# Side-chain chemistry at a nanobody interface with a DUF1488 protein

A protein surface that mixes aromatic rings with charged and polar groups poses a double problem: a binder must cover the rings while compensating any polar group that it takes out of water. The site considered here, formed mainly by the strands of a DUF1488 domain-containing protein from *Herbaspirillum*, was such a surface. Every structure and effect reported here was computed, not measured.

Target sequence: MHTSRIKFFKGFQIEVTVTSFGVHFYSFTNIRRLTKISAAGGESIFSEWIDQRARSCAMAFQNAFERAHTEIEKHEMHG

Starting nanobody: QVQLQESGGGLVQAGDSLRLSCTTSGSISNVFIWGWFRQAPGEEREFGASITRGGNTDYADSVKGRFTISRDNAKNTVYLQMNSLKAEDTAVYYCAAVSVRRGWGIDVYEYWGQGTQVTVSS

Modelled complex:
Amino acid sequence: MHTSRIKFFKGFQIEVTVTSFGVHFYSFTNIRRLTKISAAGGESIFSEWIDQRARSCAMAFQNAFERAHTEIEKHEMHG
Amino acid sequence: QVQLQESGGGLVQAGDSLRLSCTTSGSISNVFIWGWFRQAPGEEREFGASITRGGNTDYADSVKGRFTISRDNAKNTVYLQMNSLKAEDTAVYYCAAVSVRRGWGIDVYEYWGQGTQVTVSS
Repeated sequence: MHTSRIKFFKGFQIEVTVTSFGVHFYSFTNIRRLTKISAAGGESIFSEWIDQRARSCAMAFQNAFERAHTEIEKHEMHG
Repeated sequence: QVQLQESGGGLVQAGDSLRLSCTTSGSISNVFIWGWFRQAPGEEREFGASITRGGNTDYADSVKGRFTISRDNAKNTVYLQMNSLKAEDTAVYYCAAVSVRRGWGIDVYEYWGQGTQVTVSS
């Protein structure tokens, strides 16, 4: 079973999917730059399972979105 | 078509060690979590241990300190080293894996092996 949420930050779309395995929750995060040409967004700048185990689904989402904000900031700093 | 293949089960005495192996088929890509579950007769399948692609491990309380999960990425193999085995460890042990495929969204796939019997006699 998995659940997804989408948020937007600084012209990027952040899609996080959380799944349970064993007694913990794990998240997969994809970040895309929004463009006027594509509803699915542009090229992905970050796509990875967050290797940070969480005890609840809510915490897994919180951790993933915090990580995503950091990755976007790093991306904006470098290019 | 076998996606995960367990091996290494058998009959052992209490106190013995046993190492299980689980090989992932080449057709499964982007596995991020491997795990071992077990099911004793008449009981529900229960979590034993897991390891993520980044190397983080997790264990059920009943096996902590006795079981060790590890993996070899080059061989697409996950291992379960079981030490200080007890009669209550008798079960069918199942390998499981979770993979991700990207499309319009994120697709999550769970794979299960057929199981290998571990029997621990007193």

Residues were numbered sequentially along each chain, without an antibody numbering scheme. In the starting model, the binder's framework and its three binding loops, CDR1 to CDR3, lay across target F21, Y26, F28 and W49 and their polar neighbours. Each trial altered the best design so far, called the reference, and was compared with it.

## 1. I33G

The CDR1 swap I33G weakened predicted binding and was discarded. Isoleucine had rested against target F21 and Y26, whereas the variant could not be placed with confidence. Removing the side chain plausibly uncovered these rings and loosened the loop, although no reliable structure supported that inference.

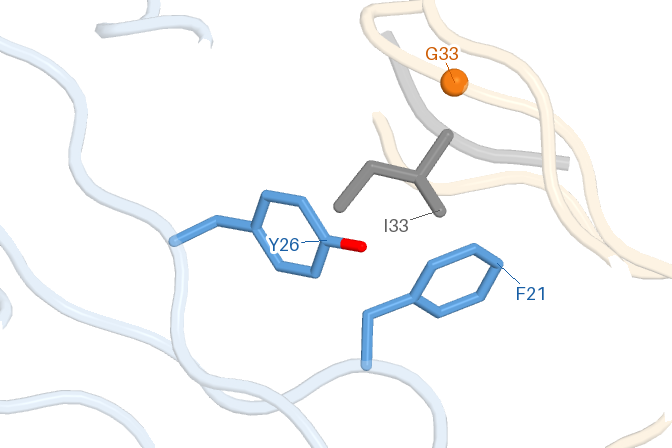
I33G with target F21 and Y26, showing the old side chain in gray, the new residue in orange and the target residues in blue. Only one of the repeated predictions is pictured each time, with dashes for its possible hydrogen bonds; the text follows the consensus of the predictions, so the two can differ.

## 2. V100L

With V100L in CDR3, predicted binding was essentially unchanged, and valine stayed. Valine had touched target F28 and W49; leucine touched only F28. Binder E110 meanwhile gained a hydrogen bond to the backbone of target M1, perhaps offsetting the loss.

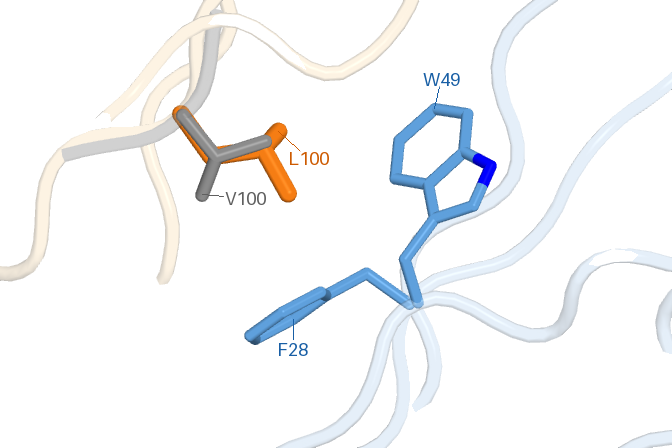
V100L beside target F28 and W49.

## 3. S50L

S50L in CDR2 made little difference to predicted binding and was not retained. Leucine kept serine's contact with target F21 and also reached Y26, while binder R102 lost its hydrogen bond to target N30. Wider contact with the rings thus brought no net benefit.

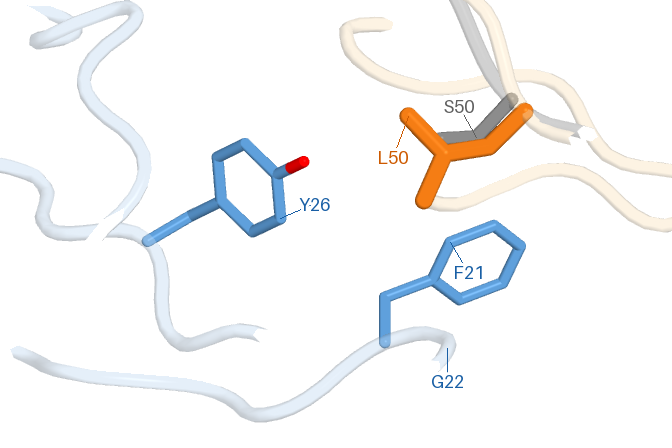
S50L with target F21, G22 and Y26.

## 4. I33T

Predicted binding was much weaker after I33T, so the reference stood. The variant had no reliable placement, leaving its contacts unknown. Threonine branches like isoleucine but is shorter and carries a hydroxyl, which probably made it a poor partner for the rings of target F21 and Y26.

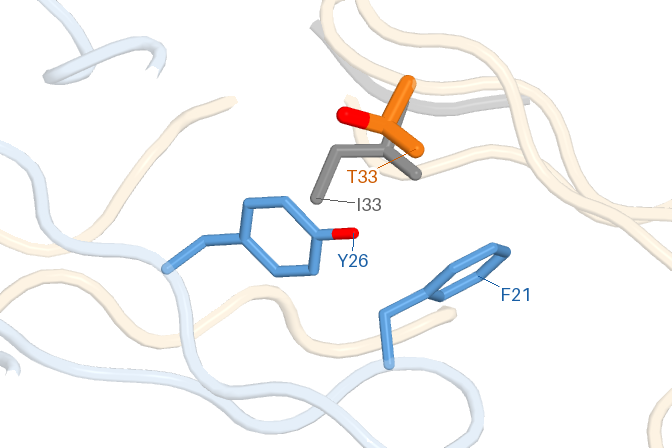
I33T laid onto the earlier design's pose, with target F21 and Y26.

## 5. T52K

The CDR2 swap T52K left predicted binding about level, and threonine remained. A salt bridge to target D51 replaced threonine's hydrogen bond to that residue and its packing against target Y26. Binder F32 picked up contact with Y26, but binder N56 lost its hydrogen bonds and packing with D51. The new charge pair seemed merely to trade one set of interactions for another.

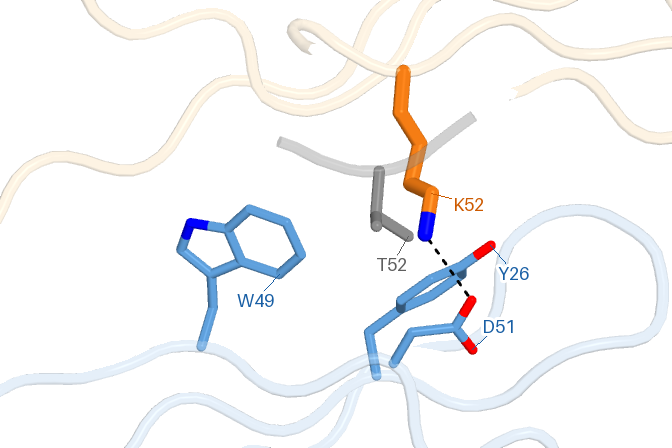
T52K near target Y26, W49 and D51.

## 6. G105R

G105R in CDR3 gave stronger predicted binding, and the variant became the reference. Glycine had only grazed target E15; arginine formed a salt bridge with it and lay against both E15 and I6. A long, positively charged side chain appeared well suited to reaching this acid.

The surrounding loop may also have contributed. The backbone of binder G103 gained a hydrogen bond to target R32, and binder I106 reached target T29 and N30, although binder R102 lost its hydrogen bond to N30.

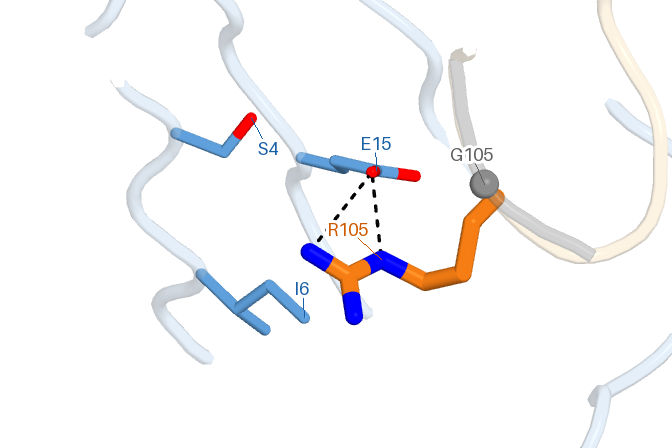
G105R with target S4, I6 and E15.

## 7. S50M

S50M made predicted binding much weaker and was dropped. Serine had contacted target F21, and methionine added Y26, just as the tolerated leucine had in an earlier reference. The contacts did not explain the difference.

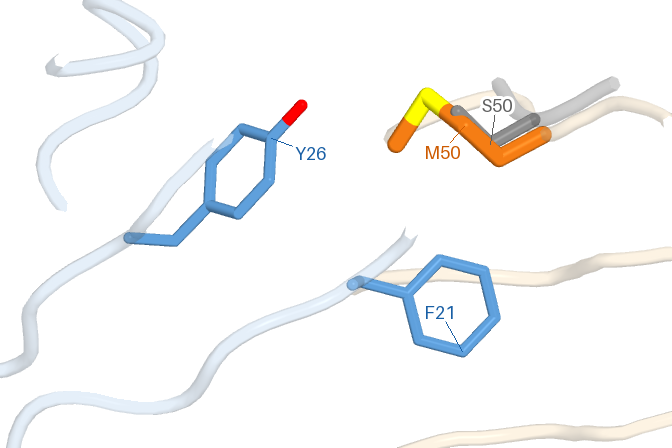
S50M beside target F21 and Y26.

## 8. I106K

Much weaker predicted binding followed I106K in CDR3, and isoleucine was kept. It had packed across target E15, T17, F28, T29 and N30, with a hydrogen bond from its backbone to E15. Lysine engaged only E15, through packing and a salt bridge. Binder T52 also lost its hold on target D51, and binder R102 its hydrogen bond to target S47. An added charge pair apparently could not replace broad packing.

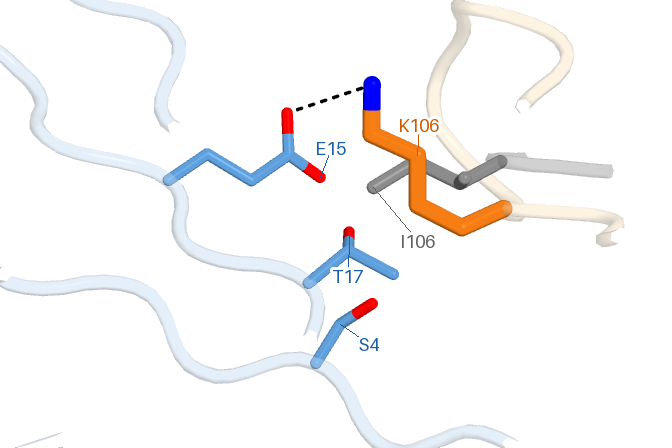
I106K with target S4, T17 and E15, the old binder laid onto the new pose.

## 9. E110Y

Predicted binding was stronger with the CDR3 swap E110Y, which was carried forward. Tyrosine preserved glutamate's hydrogen bond to the backbone of target M1 and added another to target T19, while binder R102 stopped packing against target S47. The gain plausibly came from the longer reach of the phenol group, which also costs less than a carboxylate to remove from water.

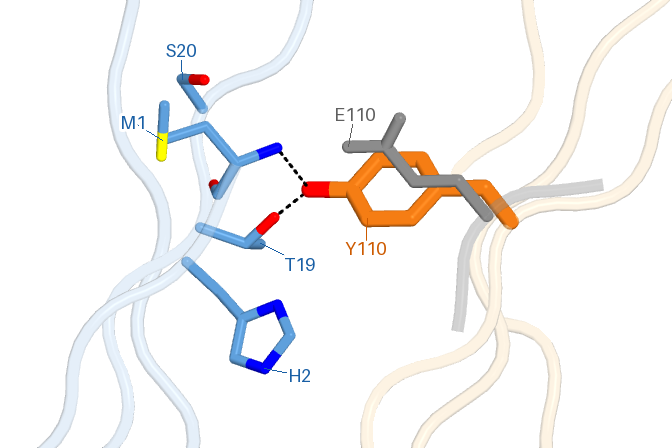
E110Y among target M1, H2, T19 and S20.

## 10. R102L and G103S

Together, R102L and G103S in CDR3 strengthened predicted binding, and both entered the reference. Leucine kept arginine's contact with target N30 but gave up packing against S44 and a hydrogen bond to S47. Serine retained glycine's backbone hydrogen bond to target R32.

No new contact accounted for the gain. Removing a positive charge near target R32 may have helped, as may stiffening the loop by replacing glycine, but neither swap was tested alone.

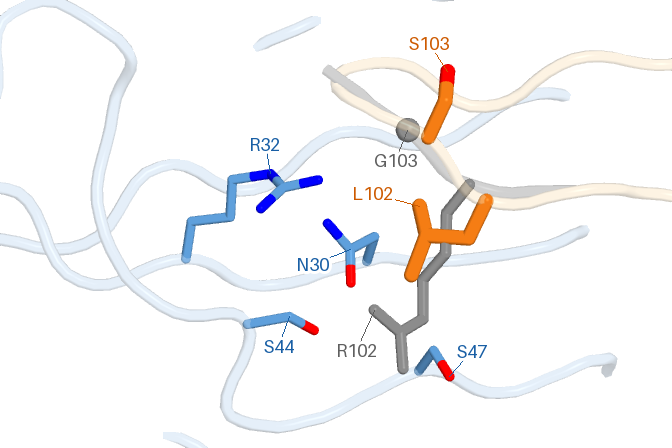
R102L and G103S with target N30, R32, S44 and S47.

## 11. I33V and I106L

Combining I33V with I106L left predicted binding much weaker, and neither was kept. Valine reached only target F21, where binder I33 had by now covered F21, Y26 and W49. Leucine at binder position 106 lost target T29 and the backbone hydrogen bond to E15.

Elsewhere, binder F32 exchanged target F28 for Y26, and binder F47 and T52 lost packing against target F21 and D51, respectively. Both swaps preserved nonpolar character, suggesting that size or shape mattered at one or both positions.

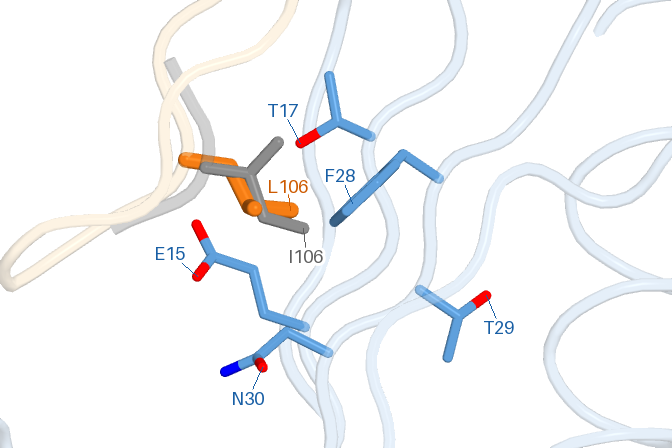
I106L with target E15, T17, F28, T29 and N30.

## 12. V100Y and L102N

The pair V100Y and L102N produced much weaker predicted binding and was set aside. Tyrosine kept target F28 but lost W49, while asparagine exchanged leucine's contact with target N30 for a hydrogen bond to S47. Binder G54 lost its backbone hydrogen bond to target D51, and binder R105 and I106 lost packing against target E15 and T29, respectively.

V100L had lost the W49 contact without a net penalty, so tyrosine's bulk or asparagine's polarity may have mattered more. Their effects could not be separated.

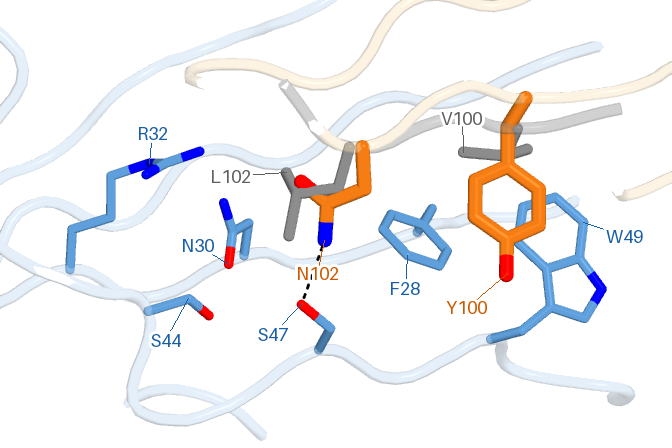
V100Y and L102N with target F28, N30, R32, S44, S47 and W49.

## 13. I106N

After I106N, predicted binding was far weaker, leaving the reference unchanged. Asparagine kept target E15 and F28 and added hydrogen bonds to T17 and the E15 backbone, but no longer packed against T17, T29 or N30. Binder I33 lost target W49, and binder F32 moved from target F28 to Y26, while binder L102 and V108 gained target F28 and T17, respectively. The extra hydrogen bonds appeared to be worth less than isoleucine's nonpolar fit.

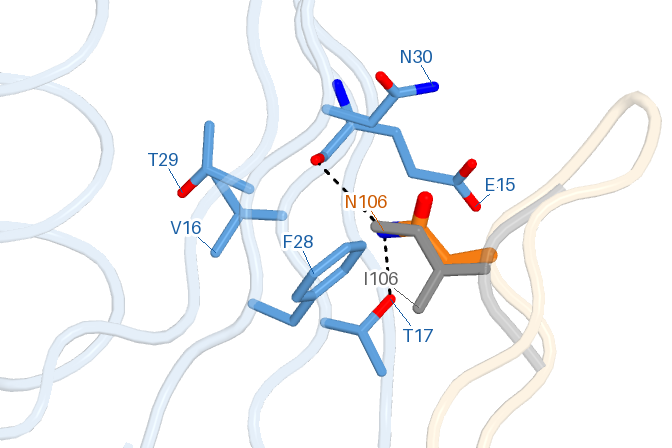
I106N among target E15, V16, T17, F28, T29 and N30.

## 14. T52L and R105K

T52L with R105K greatly weakened predicted binding, and both were discarded. Leucine maintained packing against target Y26 and D51 but could not supply threonine's hydrogen bond, and binder G54 also lost its bond to D51. Lysine only brushed target E15 and R32, forfeiting arginine's salt bridge despite its equal charge. Binder V108 gained contact with target T17. Disruption at either target acid, or both, could have caused the decline.

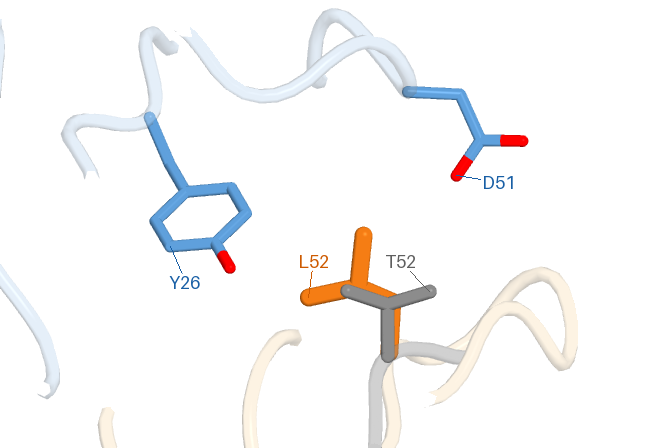
T52L beside target Y26 and D51.

## 15. I106S

Predicted binding became much weaker with I106S, which was not adopted. Serine retained the backbone hydrogen bond to target E15 and added one from its hydroxyl, but its packing shrank to target F28 alone. Binder F32, I33 and R105 lost packing against target F28, W49 and E15, respectively. A small polar group probably left too much of isoleucine's space unfilled.

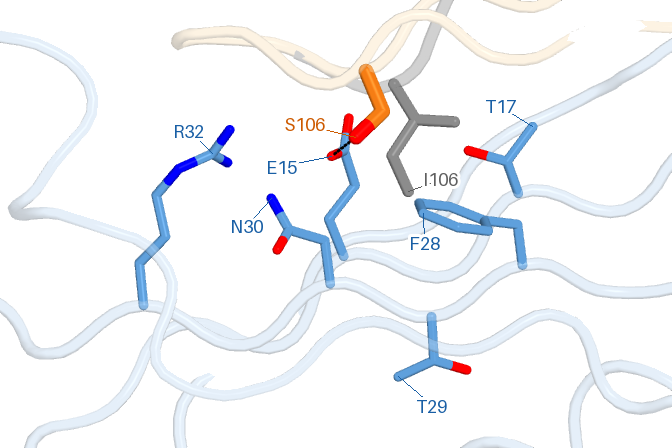
I106S with target E15, T17, F28, T29, N30 and R32.

## 16. R53K

R53K in the binder's CDR2 had no appreciable effect on predicted binding, so arginine stayed. Both side chains made only glancing contact with target D51, consistent with a peripheral position.

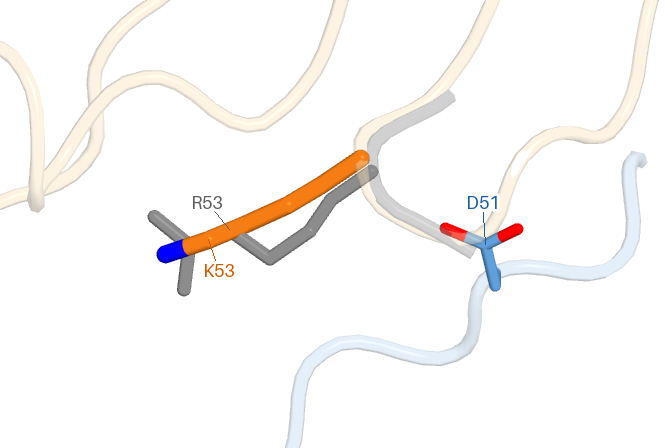
R53K near target D51.

## The resulting design and the target's preferences

The best design emerged from trial 10 and carried R102L, G103S, G105R and E110Y, all in CDR3. Its predicted binding was much stronger than that of the starting nanobody, and its interface was modelled with confidence.

Final sequence: QVQLQESGGGLVQAGDSLRLSCTTSGSISNVFIWGWFRQAPGEEREFGASITRGGNTDYADSVKGRFTISRDNAKNTVYLQMNSLKAEDTAVYYCAAVSVRLSWRIDVYYYWGQGTQVTVSS

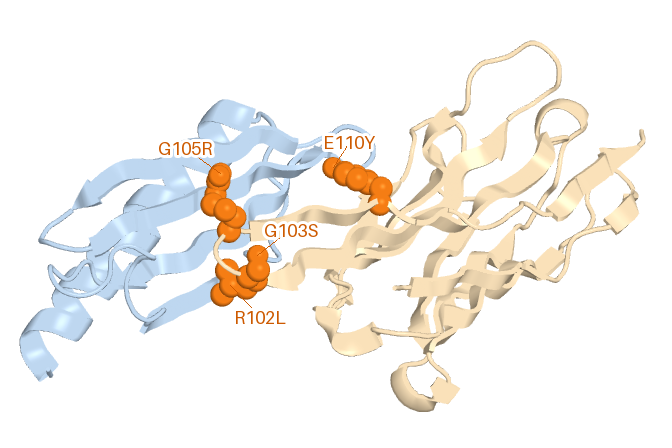
The whole final complex, with the target in pale blue, the binder in pale orange and the side chains that differ from the start as orange spheres.

The predictions favored a closely fitted nonpolar core. Isoleucine was preferred at binder position 33, against target F21, Y26 and W49, and at position 106, across target E15, T17, F28, T29 and N30. Binder F37, F47, S50, A96 and V98 surrounded target F21, while binder F32 and V100 covered target F28 and W49.

Around that core, the predictions favored polar groups able to reach specific partners: binder R105 for target E15, binder Y110 for target M1 and T19, and hydrogen-bond donors at binder positions 52 and 56 for target D51. Binder L102 and S103 were favored as a pair beside target N30 and R32.

The modelled outcomes argued against glycine or threonine at binder position 33, polar or charged side chains at 106, and methionine at 50. They also disfavored I33V with I106L, V100Y with L102N, and T52L with R105K. Added hydrogen bonds and salt bridges accompanied stronger predicted binding only where the core packing survived.